Student: What surface of the target does this nanobody cover?

Tutor: The target is an Hpt domain-containing protein from Clostridia, and the covered surface is mostly helical. It combines phenylalanines and other hydrophobic side chains with polar and charged groups, including an asparagine and an arginine.

Student: The target sequence is: MEKAKLTVAGVNLHSGMERFMNNEGLYETFLLKFPRDLNMERLRQALAEEEASLAFRVAHTLLGIAANLSMESLYEVLRPATEALREGNIALAKKLMPRVEEAYLLIIEALK

The starting nanobody, numbered sequentially rather than by an antibody scheme, is: EVQLVESGGGLVQAGGSLRLSCVASGIDIDLHAMAWYRQPPGNERDWVATIFEDIIDYADSVKGRFTVSRDNAKNTLYLQMNSLEPEDTATYYCWDLLNMIWGQGTLVTVSS

The predicted pose of the binder on its target:
């Protein structure tokens, strides 16, 4: 796990360690499971199919994952997209997705 | 106000079973990473298990004997403890990783 890459990707390692009671091995275990999570893929599909209710549920789940793992940059860009989807505003959510994709991919690269 | 209340502890013979509950109030724990910790008499708190979504991890010492689960309709986290051993004697705490909040604990005593 490359701590410098994670920090650049907007993961707050101090906060994440606090959430995991300073158990670095456990925090790393849950971080390394993030690339296997399918919610980003499901979000892309739901948006392409314009299924606003499904897109919202998936975005909200991904937002919760980001919050629990202290992925702060991803959380901050995903939050307004999730709120747009709560209101059924797929057009606005799609406009926000390039920022969400960028934040997500930085994390994925840092966890390789 | 977020509050976690553990219950279900007590005295049990070695080889027996107990089910612990952790009832949350003031929040919906559906999207929260939750954990069980235990503090044996005179010792530090040890990690027991963490659950987030469908991802669960256990300490090696309890794997195969303990099962964590949740019931979101009741806003409750469970720990099913089977094949209890005297070294399982501890005060058991639930931990909300998102809010970084402990419960008050429930005492489990396993006698030989």
């Amino acid at each position: 796990m490359e701590k410098a890459k994670l920090t650049v990707a907007g993961v707050n390692l101090h906060s994440g360690m606090e959430r995991f009671m300073n158990n670095e091995g456990l925090y790393e275990t849950f971080l390394l499971k993030f690339p296997r999570d399918l919610n980003m893929e499901r979000l892309r599909q739901a948006l392409a199919e314009e299924e606003a209710s499904l897109a919202f549920r998936v975005a909200h789940t991904l937002l919760g994952i980001a919050a629990n793992l202290s992925m702060e940059s991803l959380y901050e860009v995903l939050r307004p997209a999730t709120e747009a989807l709560r209101e059924g505003n797929i057009a606005l959510a799609k406009k926000l997705m390039p920022r969400v994709e960028e934040a997500y991919l930085l994390i994925i690269e840092a966890l390789k | 106000e977020v509050q976690l209340v553990e219950s279900g502890g007590g005295l049990v013979q070695a080889g027996g079973s107990l089910r612990l509950s952790c009832v949350a109030s003031g929040i919906d724990i559906d999207l929260h990473a939750m954990a069980w910790y235990r503090q044996p008499p005179g010792n530090e708190r040890d990690w027991v298990a963490t659950i987030f979504e469908d991802i669960i991890d256990y300490a090696d010492s309890v794997k195969g004997r303990f099962t964590v689960s949740r019931d979101n309709a009741k806003n409750t986290l469970y720990l099913q403890m089977n094949s209890l051993e005297p070294e399982d004697t501890a005060t058991y705490y639930c931990w909300d990783l998102l809010n970084m909040i402990w419960g008050q604990g429930t005492l489990v005593t396993v006698s030989s």

How do they meet?

Tutor: The binder's CDR1 backbone hydrogen-bonds to target N68, CDR2 gathers around target F30, and the CDR3 backbone hydrogen-bonds to target R19. Framework aromatics cover target M21 and L26. All the structures and outcomes here come from computation, with none measured by experiment.

Student: Call the best design so far the parent. What does T50->K/I56->V do in its CDR2?

Tutor: It is predicted to weaken binding greatly. In the parent, binder T50 rests against target F30, while binder I56 only grazes target K33. The variant cannot be placed reliably. A lysine charge beside a hydrophobic patch is a plausible cause, though the two replacements are not separated.

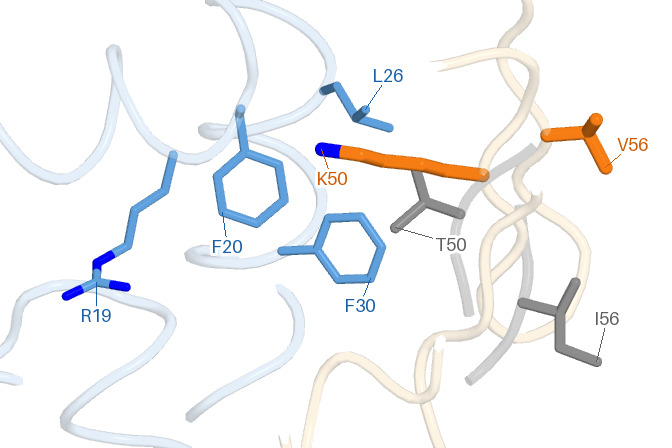
T50->K/I56->V is shown near target R19, F20, L26 and F30, with old side chains gray, new ones orange and target residues blue. Only one of the repeated predictions is pictured each time, with dashes for its possible hydrogen bonds; the text goes by what most predictions agree on, which may be fewer bonds.

Student: What about F52->D, in the same loop?

Tutor: This variant is predicted to bind far worse. Binder F52 lies against target F30, I65 and N68, and with aspartate no dependable complex emerges. A short, charged side chain probably covers that surface poorly and is costly to take out of water.

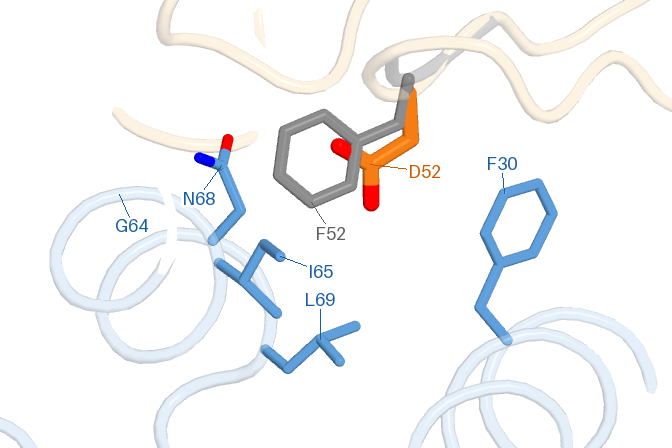
F52->D is overlaid on the parent's pose beside target F30, I65 and N68.

Student: And L97->I/L98->Y in CDR3?

Tutor: The pair is expected to reduce affinity sharply. Both leucines hydrogen-bond through their backbones to target R19, with L97 touching target R19 and F20, and L98 target A67 and N68. The variant's placement is uncertain. Branching near the backbone or a bulky ring might disturb the loop.

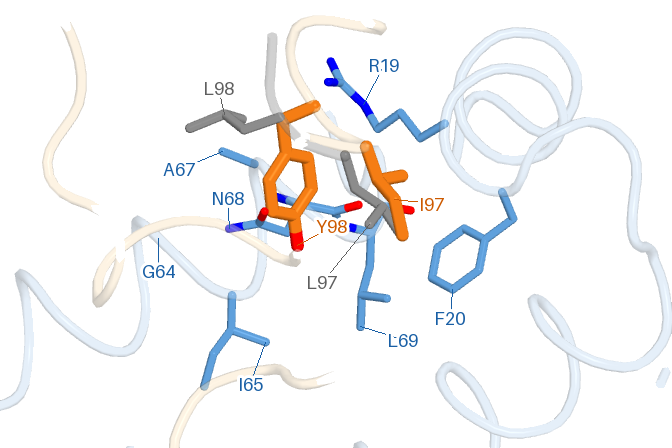
L97->I/L98->Y is overlaid on the parent's pose near target R19, F20, A67 and N68.

Student: How does T50->W fare?

Tutor: It is predicted to bind worse. Threonine touches target F30, whereas tryptophan also reaches target F20 and L26. The wider contact does not explain the loss, though the large ring may be an awkward fit.

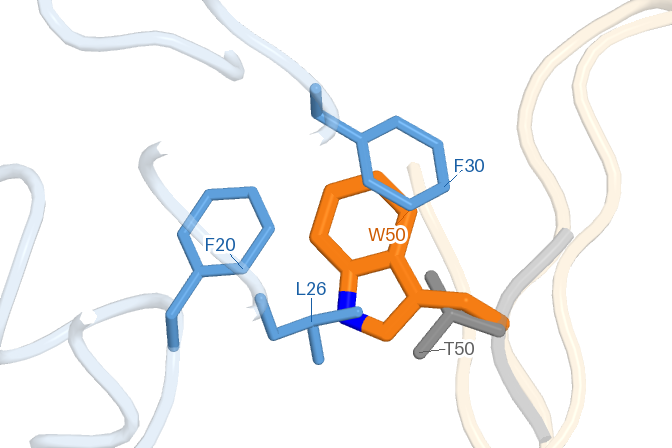
T50->W appears with target F20, L26 and F30.

Student: What happens with L98->R?

Tutor: It is predicted to be tolerated, with no real change, so the parent stays. Arginine keeps the backbone bond to target R19 and the contacts with target A67 and N68. Its long hydrocarbon stem presumably stands in for leucine.

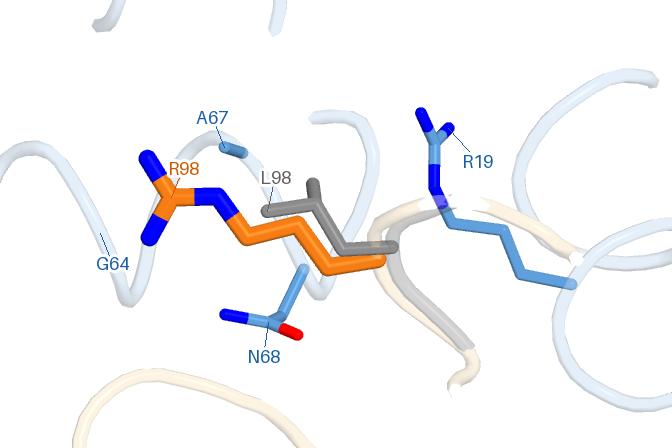
L98->R is drawn beside target R19, A67 and N68.

Student: What of A33->L/M100->R, in CDR1 and CDR3?

Tutor: Together they are predicted to strengthen binding, and both enter the parent. Binder L33 keeps alanine's contact and backbone bond with target N68 and extends to target F20 and F30. Binder M100 lies against target E18 and R19; arginine forms a salt bridge with E18 and a hydrogen bond with target S15, although it sits near the similarly charged R19. Binder F52 loses contact with N68. Better filling, charge pairing or both could account for the gain.

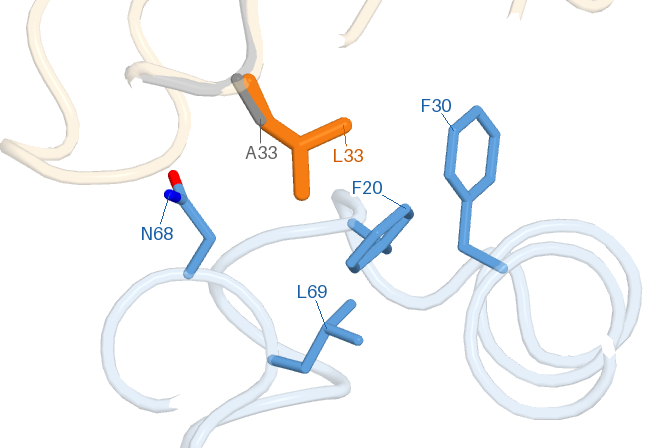
A33->L is shown among target F20, F30, N68 and L69.

Student: On that parent, what does I55->R/L97->N do?

Tutor: It is expected to reduce affinity. Binder R55 touches target F30 and K33 as isoleucine does, but brings a positive charge near that lysine. Binder N97 adds a hydrogen bond to the backbone of target R19 while giving up target F20, and binder D57 leaves F30. Charge repulsion may contribute, but either replacement could be responsible.

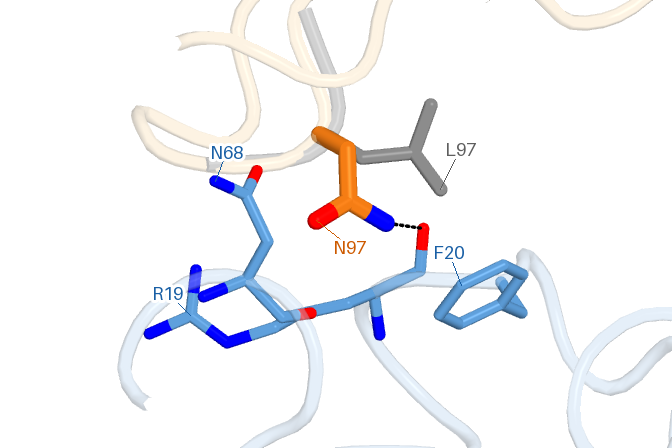
L97->N appears near target R19, F20 and N68.

Student: And F52->L by itself?

Tutor: It is predicted to be severely damaging here. In this parent, binder F52 touches target I65, and leucine touches both I65 and target F30. Farther away, binder L97 and L98 lose their backbone bonds to target R19, and binder R100 loses its bond to target S15. This suggests that a CDR2 change can unsettle CDR3.

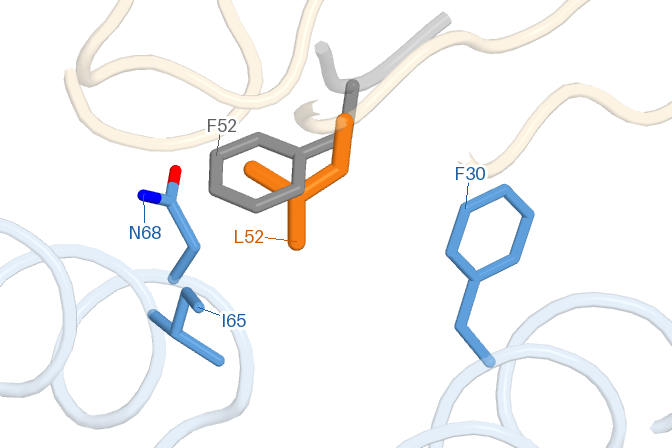
F52->L is drawn with target F30, I65 and N68.

Student: Does L98->I make a difference?

Tutor: It is predicted to bind much worse. Isoleucine retains the backbone bond to target R19 and the contact with target N68, but misses target A67. That seems little for so large an effect. Leucine and the tolerated arginine both reach A67 and neither branches at the first side-chain carbon, so shape may matter.

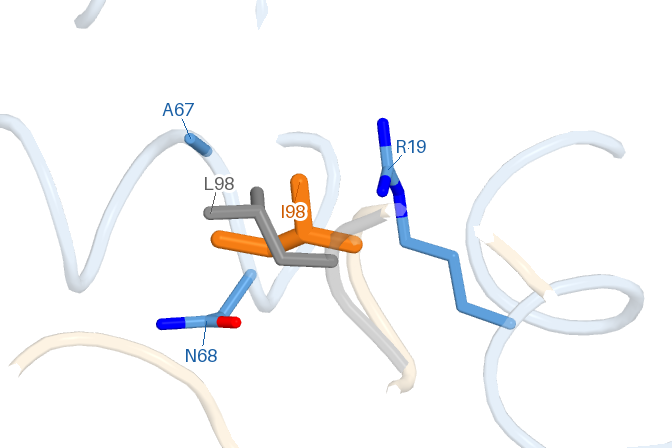
L98->I sits beside target R19, A67 and N68.

Student: What does E53->L do in CDR2?

Tutor: It is expected to enhance affinity and is carried forward. The glutamate scarcely reaches target T61, while leucine settles against target I65. Binder F52 regains target F30 and N68, although binder D57 loses F30. A nonpolar side chain probably suits the surface around I65 better than a carboxylate.

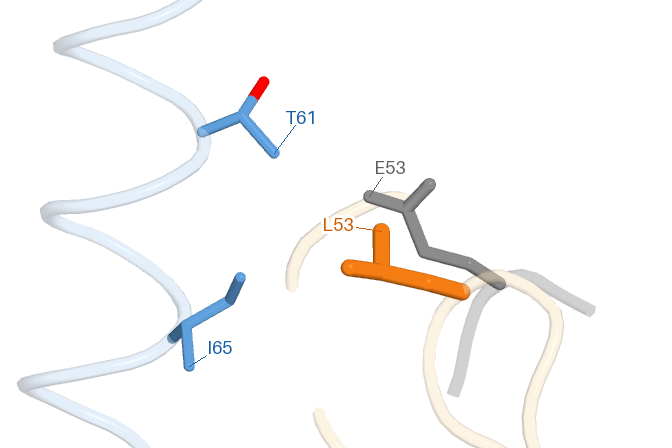
E53->L is shown with target T61 and I65.

Student: How about F52->L/L98->M?

Tutor: That combination is predicted to weaken binding greatly. Binder L52 keeps the ring's partners, target F30, I65 and N68, and adds target L69. Binder M98 keeps N68 but loses target A67 and the backbone bond to target R19. Binder W95 and L97 also lose their bonds to R19, and binder R100 its bond to target S15. New CDR2 contacts with target L26, K33 and T61 apparently cannot compensate.

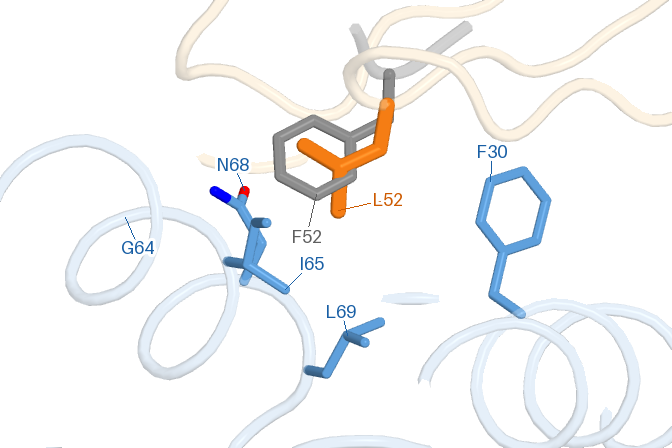
F52->L appears among target F30, I65, N68 and L69.

Student: What follows from L97->G?

Tutor: It is predicted to be advantageous, and the variant becomes the parent. Glycine gives up leucine's side-chain contacts with target R19 and F20 but preserves the backbone bond to R19. Binder W95 now leans on R19, and binder L53 on target T61. Removing bulk may let the neighbouring residues settle closer.

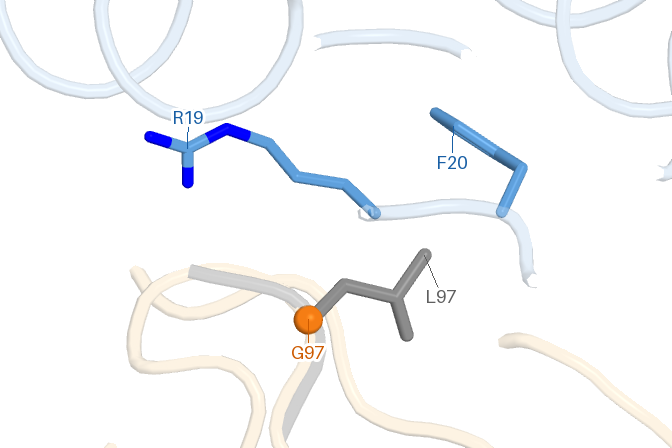
L97->G is drawn next to target R19 and F20.

Student: And F52->L/D57->E?

Tutor: This variant is predicted to bind better, so both replacements are kept. Binder L52 holds target F30 and N68 and trades target I65 for L69. Where binder D57 touches target L26, the longer glutamate also reaches target T29 and F30 and forms a salt bridge with target K33. Binder L33 gains target R19. The salt bridge is an appealing explanation, given the earlier results with L52. However, the parent has changed too and now carries G97, so neither replacement can take the credit alone.

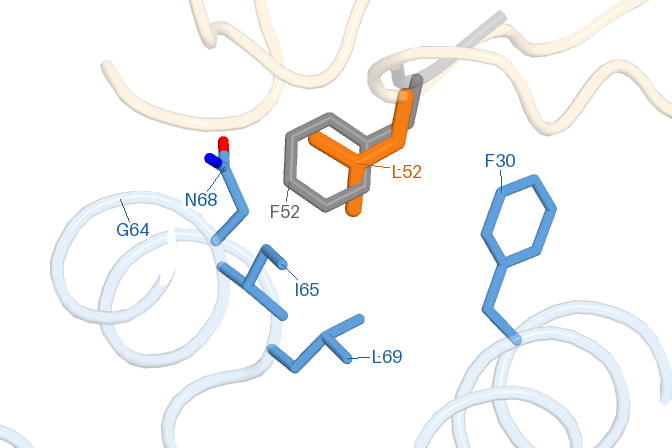
F52->L is shown against target F30, I65, N68 and L69.

Student: What is the effect of L33->H/N99->G?

Tutor: The pair is predicted to weaken binding. Binder H33 keeps leucine's contacts with target R19, F20 and N68, including the backbone bond. Binder N99 only brushes R19, glycine there makes no lasting contact, and binder L52 loses target L69. The contacts explain little; histidine's polarity or a looser CDR3 might be involved.

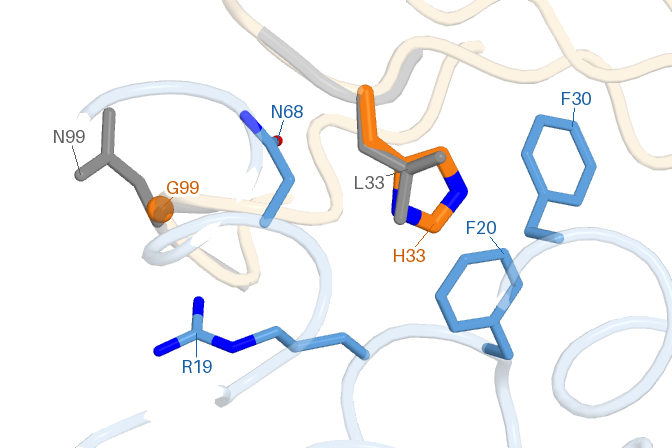
L33->H/N99->G appears with target R19, F20, F30 and N68.

Student: How does I55->T compare with the parent?

Tutor: Predicted binding is about the same, and the parent keeps isoleucine. Both side chains lie against target F30 and K33, so a smaller, more polar residue seems able to do the same job.

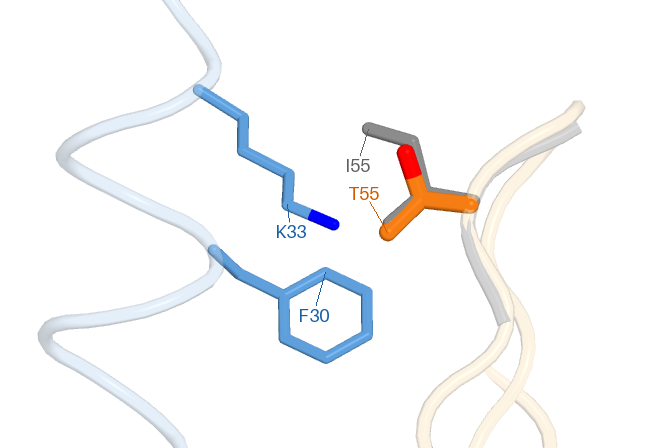
I55->T is drawn beside target F30 and K33.

Student: What about L33->W/I55->V?

Tutor: Affinity is expected to fall steeply. Binder L33 fits among target R19, F20 and N68, and binder I55 meets target F30 and K33, but the variant has no trustworthy bound arrangement to compare. Since position 55 accepts threonine, which resembles valine in shape, crowding by tryptophan is the likelier cause, though it is not isolated.

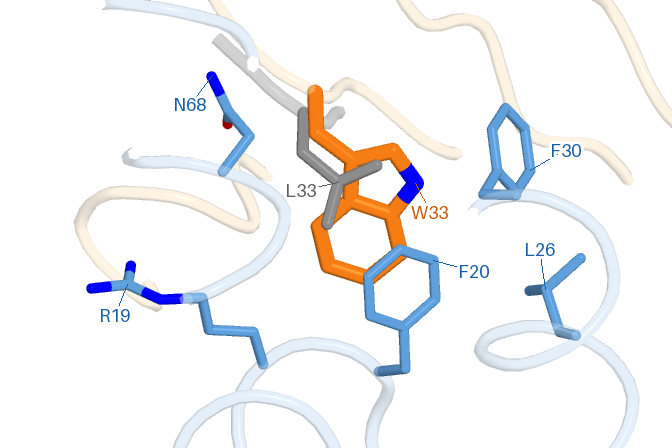
L33->W is shown among target R19, F20, L26, F30 and N68.

Student: And G97->Y?

Tutor: It is predicted to be damaging. Tyrosine presses against target R19 and F20, but glycine's backbone bond to R19 disappears. Binder W95 also loses its bond to R19, and binder Y37 leaves target M21. Despite some new contacts elsewhere, the ring seems to push CDR3 out of its hydrogen-bonding position.

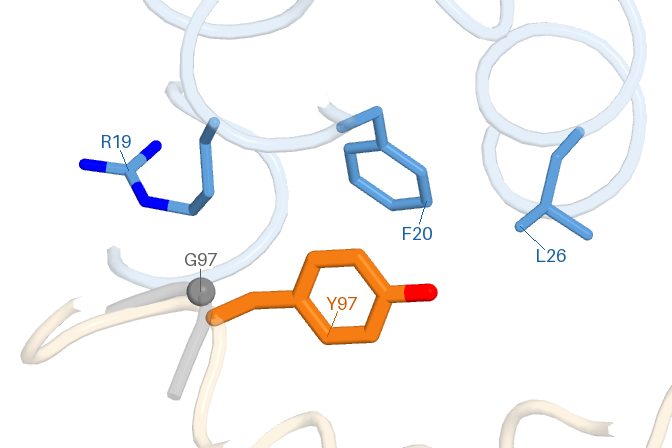
G97->Y appears near target R19, F20 and L26.

Student: What does I55->Q do?

Tutor: It is predicted to be neutral, leaving the parent unchanged. Glutamine gives up target F30 but stays against target K33 and hydrogen-bonds to it, while binder E57 adds side-chain contact with that lysine. The loss and gains may roughly cancel.

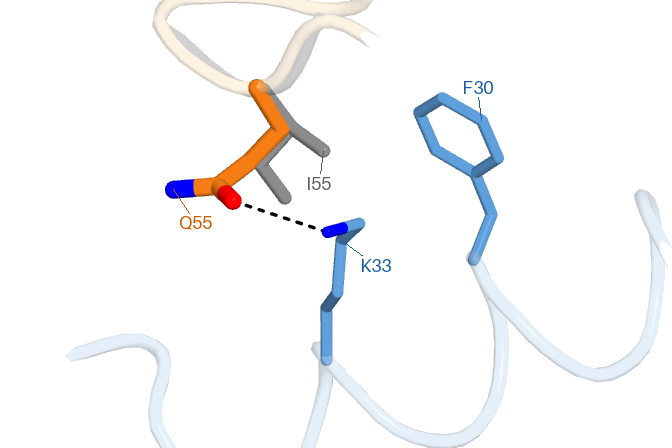
I55->Q is drawn with target F30 and K33.

Student: Which design comes out best overall?

Tutor: The one carrying A33->L/F52->L/E53->L/D57->E/L97->G/M100->R. It is predicted to bind far better than the starting nanobody, and its interface is modelled with confidence. Its sequence is: EVQLVESGGGLVQAGGSLRLSCVASGIDIDLHLMAWYRQPPGNERDWVATILLDIIEYADSVKGRFTVSRDNAKNTLYLQMNSLEPEDTATYYCWDGLNRIWGQGTLVTVSS

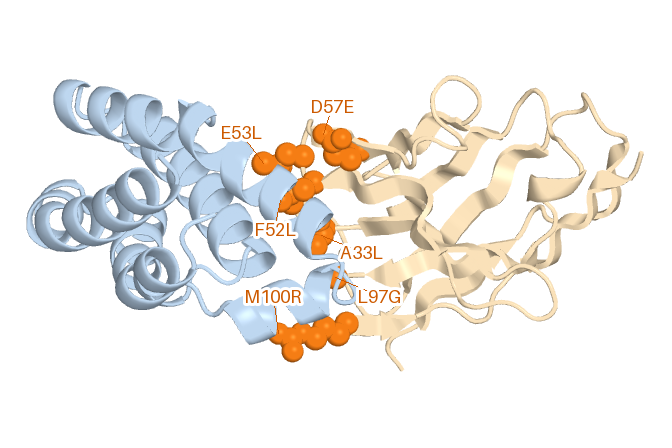
The whole final complex is shown with the target pale blue, the binder pale orange and the side chains that differ from the start as orange spheres.

Student: So what does this target want from a binder?

Tutor: The predictions favor hydrophobic coverage held in place by backbone hydrogen bonds. Binder L31 and L33 bond to target N68, binder G97 and L98 bond to target R19, and binder W95 bonds to that arginine's backbone. Binder Y37, W95 and W102 cover target M21, and binder W47 covers target L26.

Within that frame, they favor leucine at binder positions 33 and 53, a small threonine at 50, glycine at 97, and a side chain at 98 that reaches target A67, as leucine and arginine do. Position 52 appears to need a hydrophobic residue, with leucine succeeding only alongside E57 and G97. Binder E57 and R100 complement target K33 and E18, although each arrives with another replacement. Position 55 is forgiving, accepting isoleucine, threonine or glutamine.

The predictions disfavor large rings at binder positions 50 and 97, and probably 33, along with aspartate at 52, isoleucine at 98 and possibly positive charge at 50 or 55. They also warn against gaining side-chain contact at the expense of CDR3's hydrogen bonds to target R19.